Designing a minibinder against a DinB family protein from Paenibacillus

Target sequence: MTPQVGIFYSMVEGNYNRLKSIVQDMQQSELDYKGPDHKYNSTSQLVRHLSYVDLKWVYRIKGEDIPEYLEEKYGPMVDKHNNIPQSRDISLKDLLADYNFVINLLESGTYLIIAGITKQNINQLRKWYSQQQ

Starting binder sequence: SAADLLGLDLEKMTPEQLYELVVELGGEVQKMDPDEAAKHLRKIVKAIEKGDYKSLRKYLRELIEALAASQ

Folding the sequences together gives this model.
């Protein structure tokens, strides 16, 4: 395995660790919490959405449709009301495992691009949490 | 921003610096039409896989210009 692949993997691993640090201490009720009026996206919705965004970019770059079994598991991008789809009662372990599965689908060149997209999206998630204080 | 990247001298950048630029541009492509972005990104991925740094510099320049034009 070339040193180049090791560098690419470490960039993606850094993103995984940043995501984990944001959410790792959340209880299930916190993961599923949608705000006082149920108007906001929950952490669970946002983490699943992050996984789908990365997955969609992988297949978009390939010029291919997402396989049906992955679309069913991760998708859609938005529901029929143009909202991020509901996500409830999925453990933190399973949410992170589903994200990790997507990053392990990456081919070497795609690692770099997805690392950039994911880094931006994780930064927005962290900014959102700091503003909730 | 994409405008700030227009001034880069890609010919003076090492392969590692080009890879860091790819990561930075990945954060910017969400600001443009996804189908247009994918066409650029596909060429960049292929250049990386082949170790074709001449083409990589060319395709990175093209993407930077497209991003700047889309903003």
């Amino acid at each position: 395995m070339t040193p180049q692949v090791g560098i690419f993997y470490s960039m993606v691993e850094g993103n995984y660790n940043r995501l984990k640090s944001i959410v790792q201490d959340m209880q299930q009720s916190e993961l599923d919490y949608k705000g006082p009026d149920h108007k906001y996206n929950s952490t669970s919705q946002l983490v699943r959405h992050l996984s789908y965004v990365d997955l969609k970019w992988v297949y978009r770059i390939k010029g291919e449709d997402i396989p049906e079994y992955l679309e069913e598991k991760y998708g859609p991008m938005v529901d029929k009301h143009n909202n991020i789809p509901q996500s409830r009662d999925i453990s933190l372990k399973d949410l992170l495992a589903d994200y990790n599965f997507v990053i392990n689908l990456l081919e070497s060149g795609t690692y770099l691009i997805i690392a950039g997209i994911t880094k931006q999206n994780i930064n927005q998630l962290r900014k959102w949490y700091s503003q909730q204080q | 921003s994409a405008a700030d990247l227009l001034g880069l001298d890609l010919e003076k950048m090492t392969p590692e610096q080009l890879y860091e630029l790819v990561v930075e541009l990945g954060g910017e492509v969400q600001k443009m039409d996804p189908d247009e972005a994918a066409k650029h990104l596909r060429k960049i991925v292929k250049a990386i896989e082949k170790g074709d740094y001449k083409s990589l510099r060319k395709y990175l320049r093209e993407l930077i210009e497209a991003l700047a034009a889309s903003q």

All structures and binding effects described here are computed predictions, not measurements.

1. Suppose the starting design, as the current lead, takes on Val45Ile in helix 3, where the valine touches target Gly109 and Ile113. Would that be an upgrade for binding? No, it is a predicted downgrade. Isoleucine keeps both contacts and reaches target Ile61, against which binder Arg42 now also rests. These added contacts do not explain the setback.

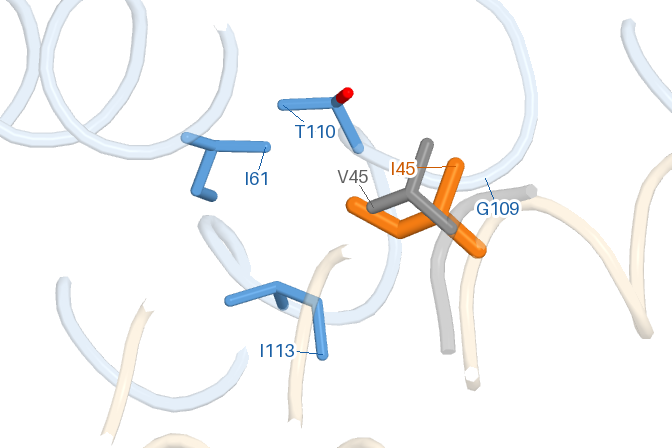
Val45Ile beside target Ile61, Gly109 and Ile113, with the old side chain gray, the new one orange and target residues blue. Only one of the repeated predictions is pictured each time, with dashes for its possible hydrogen bonds; the text follows the consensus of the predictions, so the two can differ.

2. Binder Gln30 in helix 2 touches target Trp57 and hydrogen-bonds to Asn121, while Pro34 and Ala37 in helix 3 meet target Arg60 and Trp57, respectively. Do Gln30Lys, Pro34Ile and Ala37Ile leave binding intact? No, they severely impair predicted binding. The candidate has no reliable placement on the target. A lost hydrogen bond or crowding near Trp57 could be responsible, but no single change can be blamed.

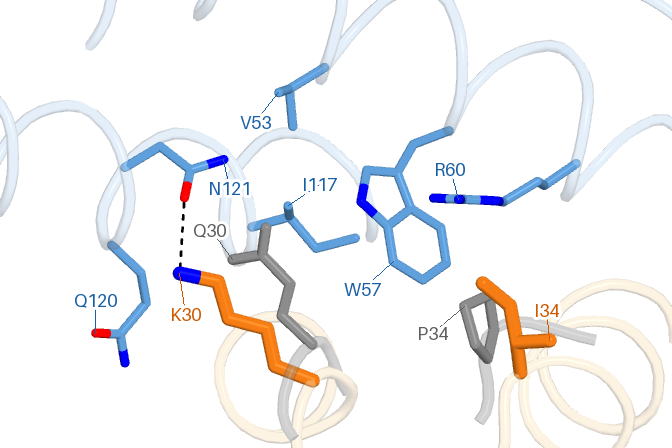
Gln30Lys and Pro34Ile with target Trp57, Arg60 and Asn121.

3. In binder helix 2, Val23 touches target Met11 and Leu112, Glu24 has no stable partner, and Gly26 grazes target Ile113, Gly116 and Ile117. Do Val23Tyr, Glu24Asp and Gly26Met improve complementarity at the interface? Yes, predicted binding improves, and this candidate becomes the current lead. Tyr23 keeps the valine's contacts and adds target Ala115, Gly116 and Lys119, Met26 settles against the residues glycine only grazed, and Asp24 remains unengaged. Covering more of this largely nonpolar surface probably outweighs the packing lost by binder Val29 and Gln30, though the credit cannot be divided.

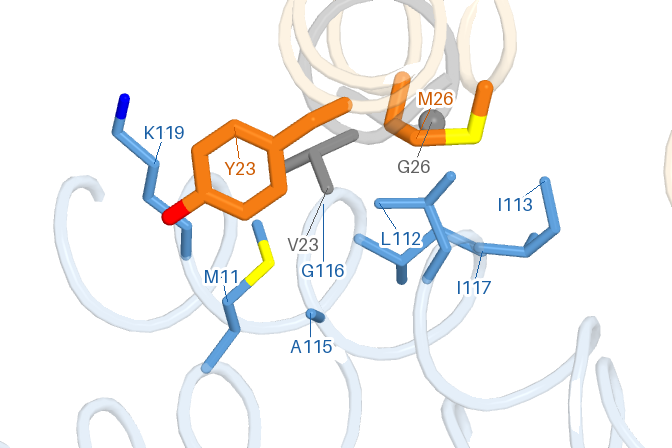
Val23Tyr and Gly26Met with target Met11, Leu112, Ile113, Gly116 and Ile117.

4. Binder Leu41 in helix 3 lies against target Trp57, Ile61 and Ile113, while Gly51, in a binder loop, makes no lasting contact. Do Leu41Ala and Gly51Lys disrupt association with the target? Yes, modelled association weakens. Ala41 reaches only Ile61, Lys51 finds no partner, and other contacts rearrange. The likely cost is shortening a side chain that spans a hydrophobic patch, although the loop change may contribute.

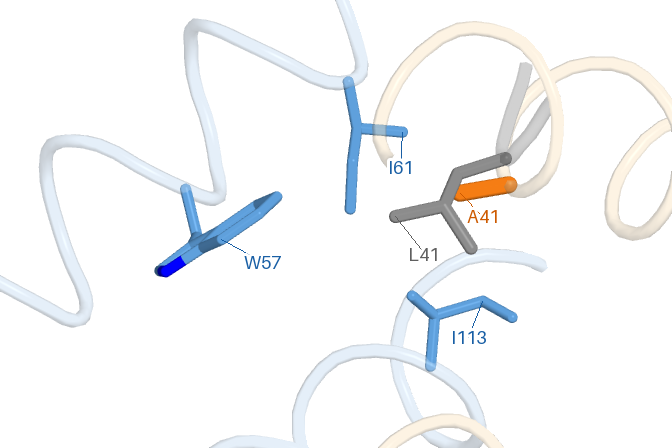
Leu41Ala with target Trp57, Ile61 and Ile113.

5. Suppose the binder receives Tyr23Thr and Arg61Lys. The tyrosine touches target Met11, Leu112, Ala115, Gly116 and Lys119, and the arginine, in helix 4, has no stable target contact. Would that be an upgrade? Yes, it is a predicted upgrade, and both changes carry forward. Thr23 touches target Leu112 and Gly116, and its backbone hydrogen-bonds to Gln120. Binder Asp24 gains a salt bridge with target Lys119, and binder Gln30 regains target Trp57. Removing the bulky ring may free Lys119 to pair with the aspartate, though neither change is tested alone.

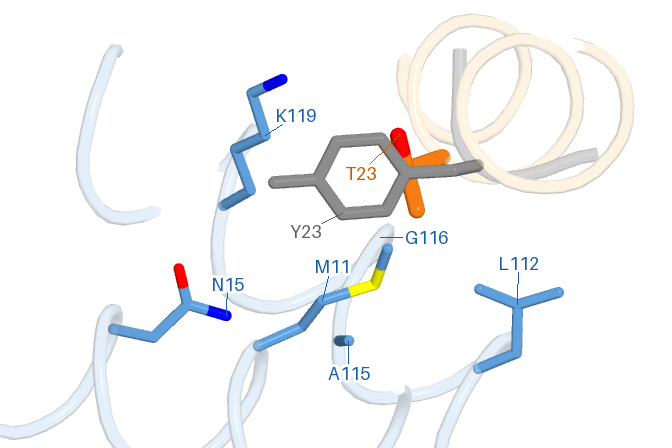
Tyr23Thr with target Met11, Leu112, Gly116 and Lys119.

6. Binder Gly27 in helix 2 only brushes target Gln120. Does Gly27Pro leave binding intact? No, predicted binding falls sharply, and no dependable bound arrangement emerges. Proline lacks the backbone amide hydrogen that a helix uses for bonding, so it probably distorts the stretch carrying binder Thr23, Met26 and Gln30.

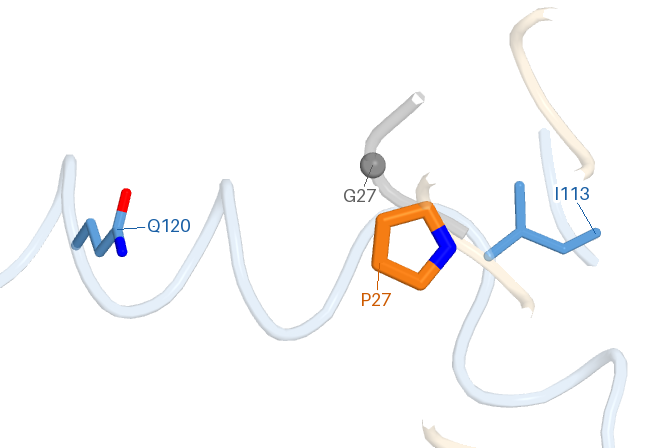
Gly27Pro with target Ile113 and Gln120.

7. Binder Met26 nestles against target Ile113, Gly116 and Ile117. Does Met26Tyr improve the fit between the proteins? No, modelled binding becomes far worse. The complex is too uncertain to assign new contacts, but a plausible reading is that flexible methionine follows the target helix closely where a rigid ring with a polar tip cannot.

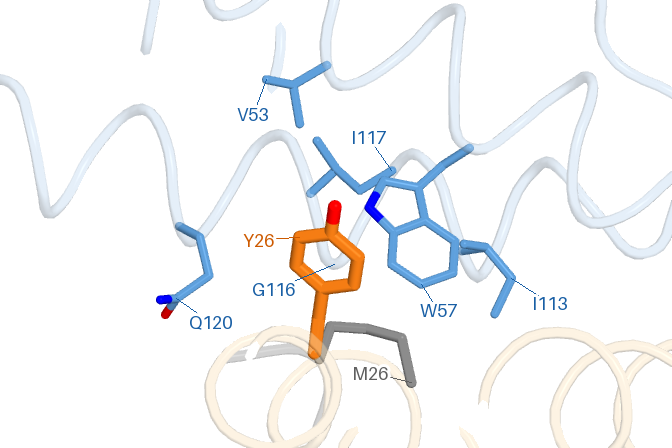
Met26Tyr with target Trp57, Ile113, Gly116 and Ile117.

8. Binder Thr23 contacts target Leu112, Gly116 and Gln120, and binder Leu41 contacts target Trp57, Ile61 and Ile113. Its helix 3 neighbor Arg42 touches target Ile61 and hydrogen-bonds to the backbone of Arg60 and Ile61. Do Thr23Ser, Leu41Ile and Arg42Lys disrupt association? Yes, severely in the prediction, which yields no trustworthy complex. Each change looks conservative, yet a missing methyl group, a relocated branch and fewer hydrogen-bond donors may together spoil the fit.

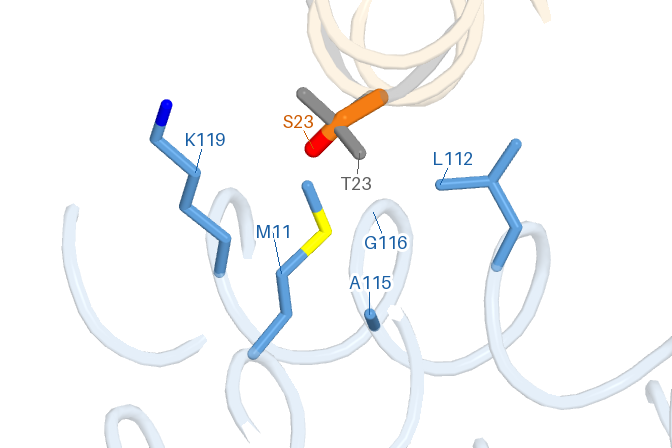
Thr23Ser, laid onto the earlier design's pose, with target Met11, Leu112 and Gly116.

9. Suppose Val22Arg and Ile48Met are swapped in. Binder Val22 in helix 2 touches target Leu112, and binder Ile48 in helix 3 touches target Phe8 and Gly109. Would binding benefit? No, this is a large predicted downgrade, with the binder's position left unresolved. Placing a charge against nonpolar Leu112 is a likely penalty, though the methionine's effect cannot be separated from it.

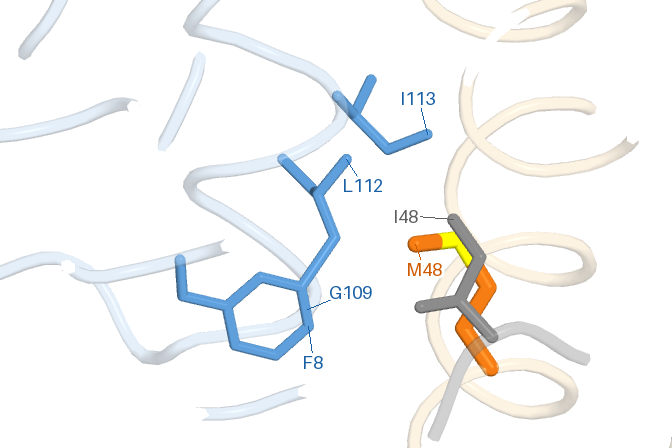
Ile48Met with target Phe8, Gly109 and Leu112.

10. Binder Asp24 pairs with target Lys119, binder Met26 covers target Ile113, Gly116 and Ile117, and Glu65 in binder helix 4 has no consistent target partner. Do Asp24Glu, Met26Gly and Glu65Lys leave binding intact? No, they greatly impair computed binding. Glu24 loses the salt bridge despite keeping the charge, Gly26 only skims the patch, and Lys65 stays unengaged. Binder Thr23 also shifts its contacts. Losing both the methionine's packing and the charge pair probably accounts for much of the decline.

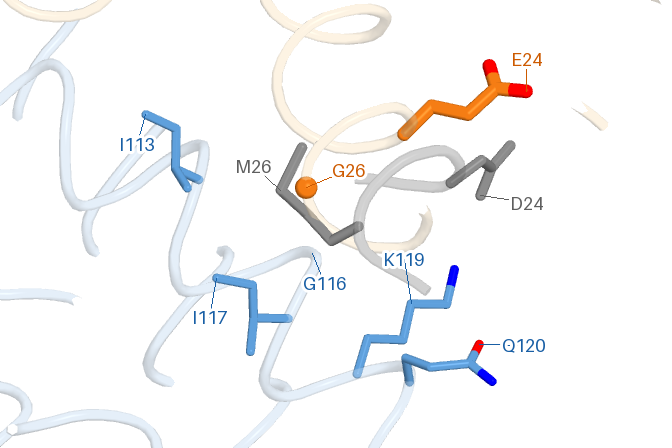
Met26Gly and Asp24Glu with target Ile113, Gly116, Ile117 and Lys119.

11. In the current lead, Val45 still touches target Gly109 and Ile113. Does Val45Ile improve complementarity in this setting? Yes, predicted binding improves, and the change is kept. Ile45 adds target Ile61 and Thr110, while binder Ala38 loses its packing against target Arg60. The same change hurts the starting design, so the intervening changes may seat the binder in a way that better accommodates the extra carbon. A substitution's value can depend on the sequence around it.

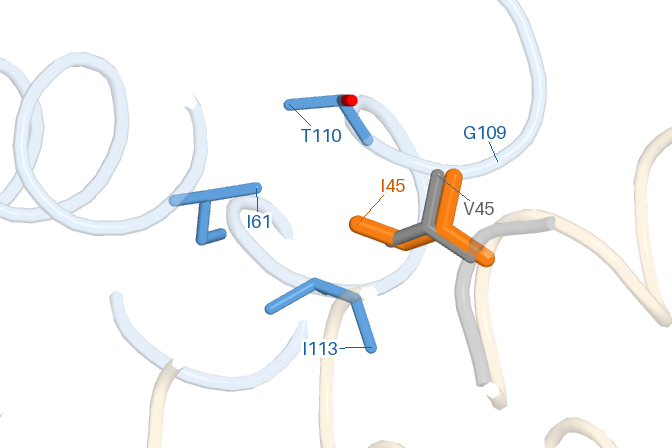
Val45Ile with target Ile61, Gly109, Thr110 and Ile113.

12. Binder Tyr19 in helix 2 hydrogen-bonds to target Gln4 and lies against it, Ile7, Phe8 and Leu112. Binder Thr23 now meets target Met11, Leu112, Gly116 and Gln120, and binder Ile45 meets target Ile61, Gly109, Thr110 and Ile113. Do Tyr19Val, Thr23Ile and Ile45Val disrupt association? Yes, predicted association suffers badly, and no credible docking results. Undoing the gain at position 45 probably compounds the loss of the tyrosine's ring and hydroxyl, while the role of Ile23 is unclear.

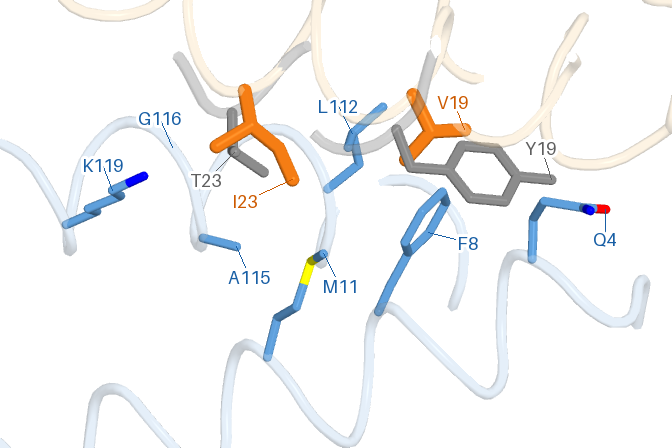
Thr23Ile and Tyr19Val with target Gln4, Phe8, Met11 and Leu112.

13. Suppose Thr23Val is the only change, replacing a residue that touches target Met11, Leu112 and Gly116 and bonds through its backbone to Gln120. Would that be an upgrade? No, it is a modelled downgrade. Valine retains only Leu112 and Gly116, and the salt bridge from binder Asp24 to target Lys119 disappears. Since the side chains are similar in shape, threonine's hydroxyl may help position this stretch of helix, supporting those polar contacts indirectly.

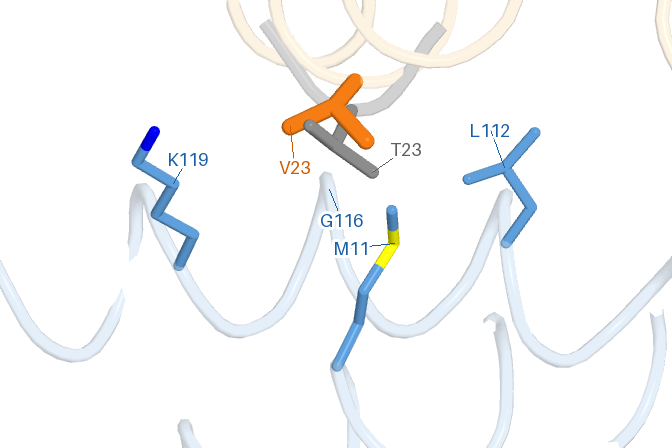
Thr23Val with target Met11, Leu112, Gly116 and Lys119.

14. Binder Gly27 lightly contacts target Gln120, Ala38 in binder helix 3 grazes target Arg60 and Ile61, and binder Ile45 sits among target Ile61, Gly109, Thr110 and Ile113. Do Gly27Met, Ala38Met and Ile45Met leave binding intact? No, binding is expected to be far poorer, and the binder cannot be placed with confidence. Three longer side chains may overfill the space between the helices, as a light contact need not mean there is room to grow.

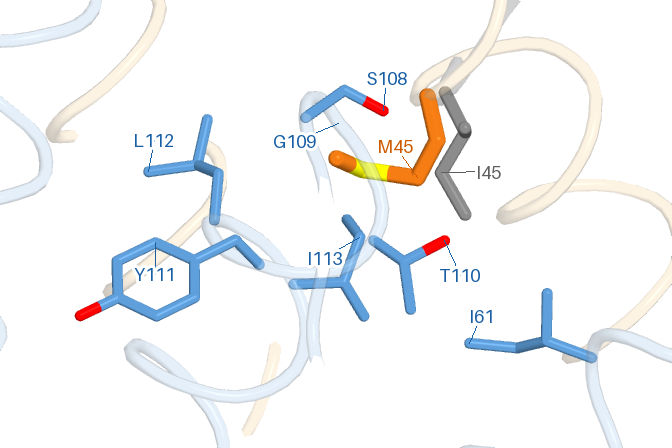
Ile45Met, laid onto the earlier design's pose, with target Ile61, Gly109, Thr110 and Ile113.

15. Binder Tyr19 rests on target Gln4, Ile7, Phe8 and Leu112, with a hydrogen bond to Gln4. Does Tyr19Leu make the surfaces more complementary? No, predicted binding worsens greatly. Leucine keeps only Phe8 and Leu112, and binder Thr23 loses its bond to target Gln120. Binder Tyr53 picks up a hydrogen bond to target Gln4, apparently too little compensation. This site seems to need tyrosine's reach and polar tip as well as hydrophobic bulk.

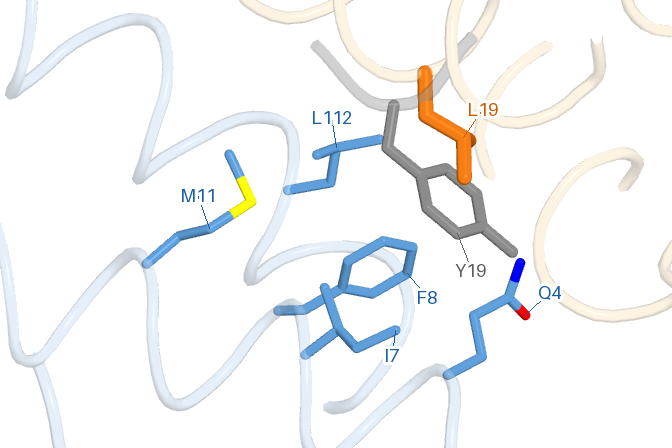
Tyr19Leu with target Gln4, Ile7, Phe8 and Leu112.

16. In binder helix 3, Ile45 touches target Ile61, Gly109, Thr110 and Ile113, while Glu49 touches and hydrogen-bonds to target Ser108. Do Ile45Val and Glu49Asp disrupt association? Yes, computed association weakens. Asp49 bonds to target Ser108 and the Gly109 backbone, but Val45 gives up Ile61 and Thr110, and binder Met26 loses target Ile113. Lost packing probably outweighs the added hydrogen bond, in keeping with candidate 11.

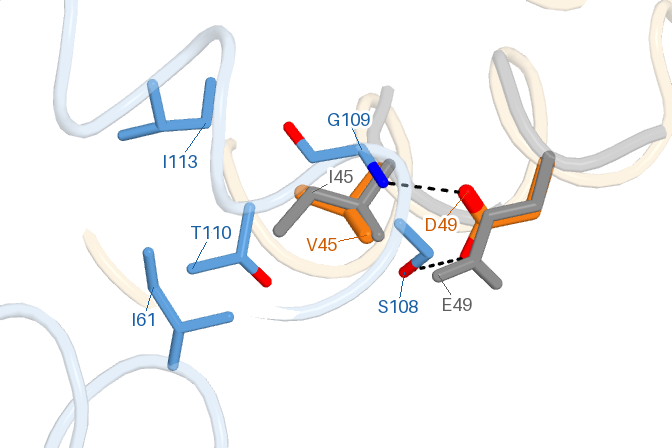
Ile45Val and Glu49Asp with target Ile61, Ser108, Gly109 and Thr110.

17. Suppose helix 2 receives Val22Trp, Met26Tyr and Gln30Ile. The valine touches target Leu112, the methionine covers target Ile113, Gly116 and Ile117, and the glutamine meets target Trp57 and Ile117 while bonding to Asn121. Would that be an upgrade? No, it is a steep predicted downgrade, without a well-defined complex. Tyr26 is already damaging alone in candidate 7, and another large ring and the removal of glutamine's amide may add to the problem.

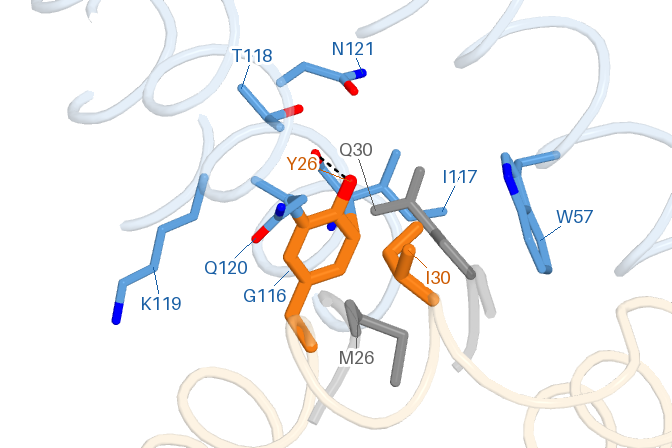
Met26Tyr and Gln30Ile with target Trp57, Gly116, Ile117 and Asn121.

18. Binder Asp24 forms a salt bridge with target Lys119, and binder Pro34 leans on target Arg60. Do Asp24Tyr and Pro34Asp leave binding intact? No, modelled binding is much weaker, and the binder shifts on the target. Asp34 keeps the Arg60 contact and adds a salt bridge to it, while Tyr24 merely brushes target Gln120. The new charge pair apparently cannot replace the old one, though losing proline near the start of helix 3 may also matter.

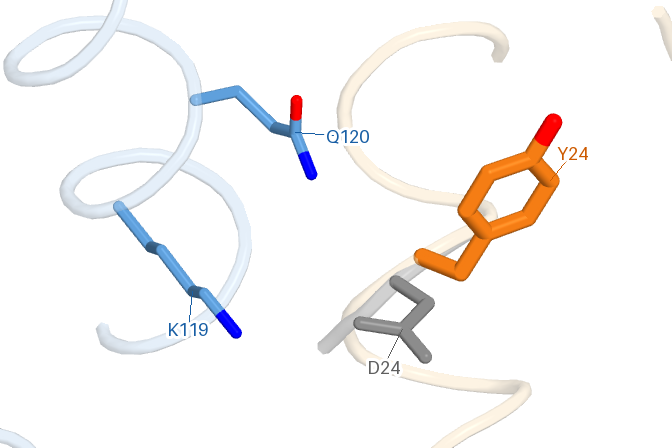
Asp24Tyr with target Lys119 and Gln120.

19. Binder Thr23 contacts target Met11, Leu112, Gly116 and Gln120, and binder Arg42 bonds to the backbone of target Arg60 and Ile61. Binder Ile48 touches target Phe8 and bonds through its own backbone to Gln4. Do Thr23Val, Arg42Gly and Ile48Tyr improve complementarity? No, predicted binding is far worse, and new contacts cannot be read reliably. Val23 is unfavorable alone, glycine removes the arginine's bonding groups and may loosen the helix, and tyrosine may crowd Phe8.

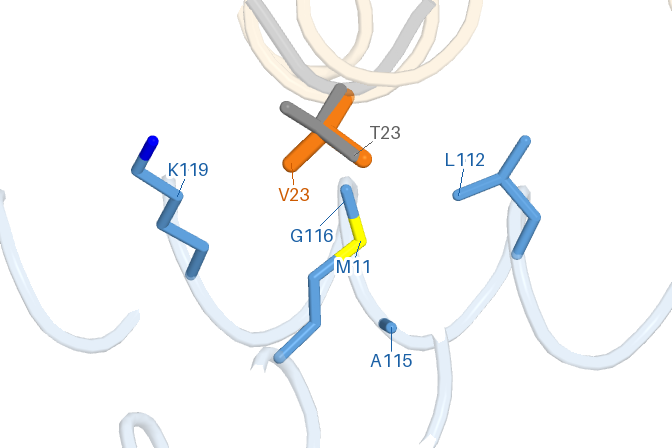
Thr23Val, laid onto the earlier design's pose, with target Met11, Leu112 and Gly116.

The best design overall is candidate 11, which carries Val23Thr, Glu24Asp, Gly26Met, Val45Ile and Arg61Lys relative to the start. It is predicted to bind far better than the starting design, with a confidently modelled interface.

Final binder sequence: SAADLLGLDLEKMTPEQLYELVTDLMGEVQKMDPDEAAKHLRKIIKAIEKGDYKSLRKYLKELIEALAASQ

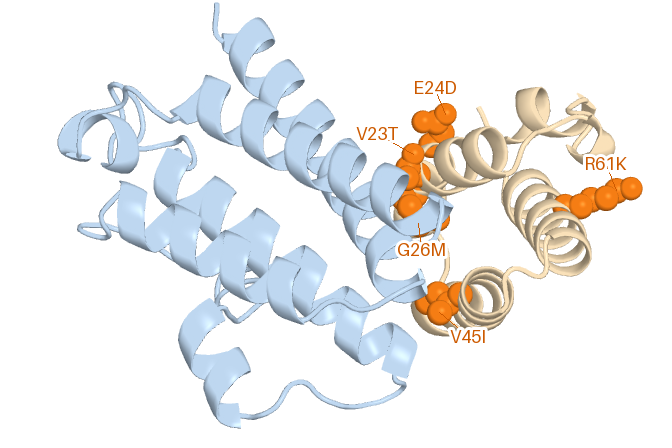
The whole final complex, with the target pale blue, the binder pale orange and side chains that differ from the start as orange spheres.

The predictions favor a binder whose helices 2 and 3 cover the target's nonpolar surface with closely fitted side chains. On the binder, that means tyrosine at 19 against target Gln4, Ile7, Phe8 and Leu112, and flexible methionine at 26 over target Ile113, Gly116 and Ile117. It also means leucine at 41 beside target Trp57 and, once the other retained changes are present, isoleucine at 45 reaching target Ile61 and Thr110. Binder Val22 and Ile48 extend this packing, although they, like Leu41, are changed only in combination.

Around that core, the favored design combines a small, polar Thr23 with Asp24, which pairs with target Lys119. It also keeps hydrogen bonds from binder Gln30, Arg42 and Glu49 to target Asn121, the Arg60 and Ile61 backbone, and Ser108, respectively.

The predictions most directly disfavor binder leucine at 19, valine in place of threonine at 23, tyrosine at 26 and proline at 27. Combined changes also suggest avoiding charge or bulk at 22, shrinking positions 26 or 41, enlarging several interface residues at once, and giving up established contacts for an extra polar bond.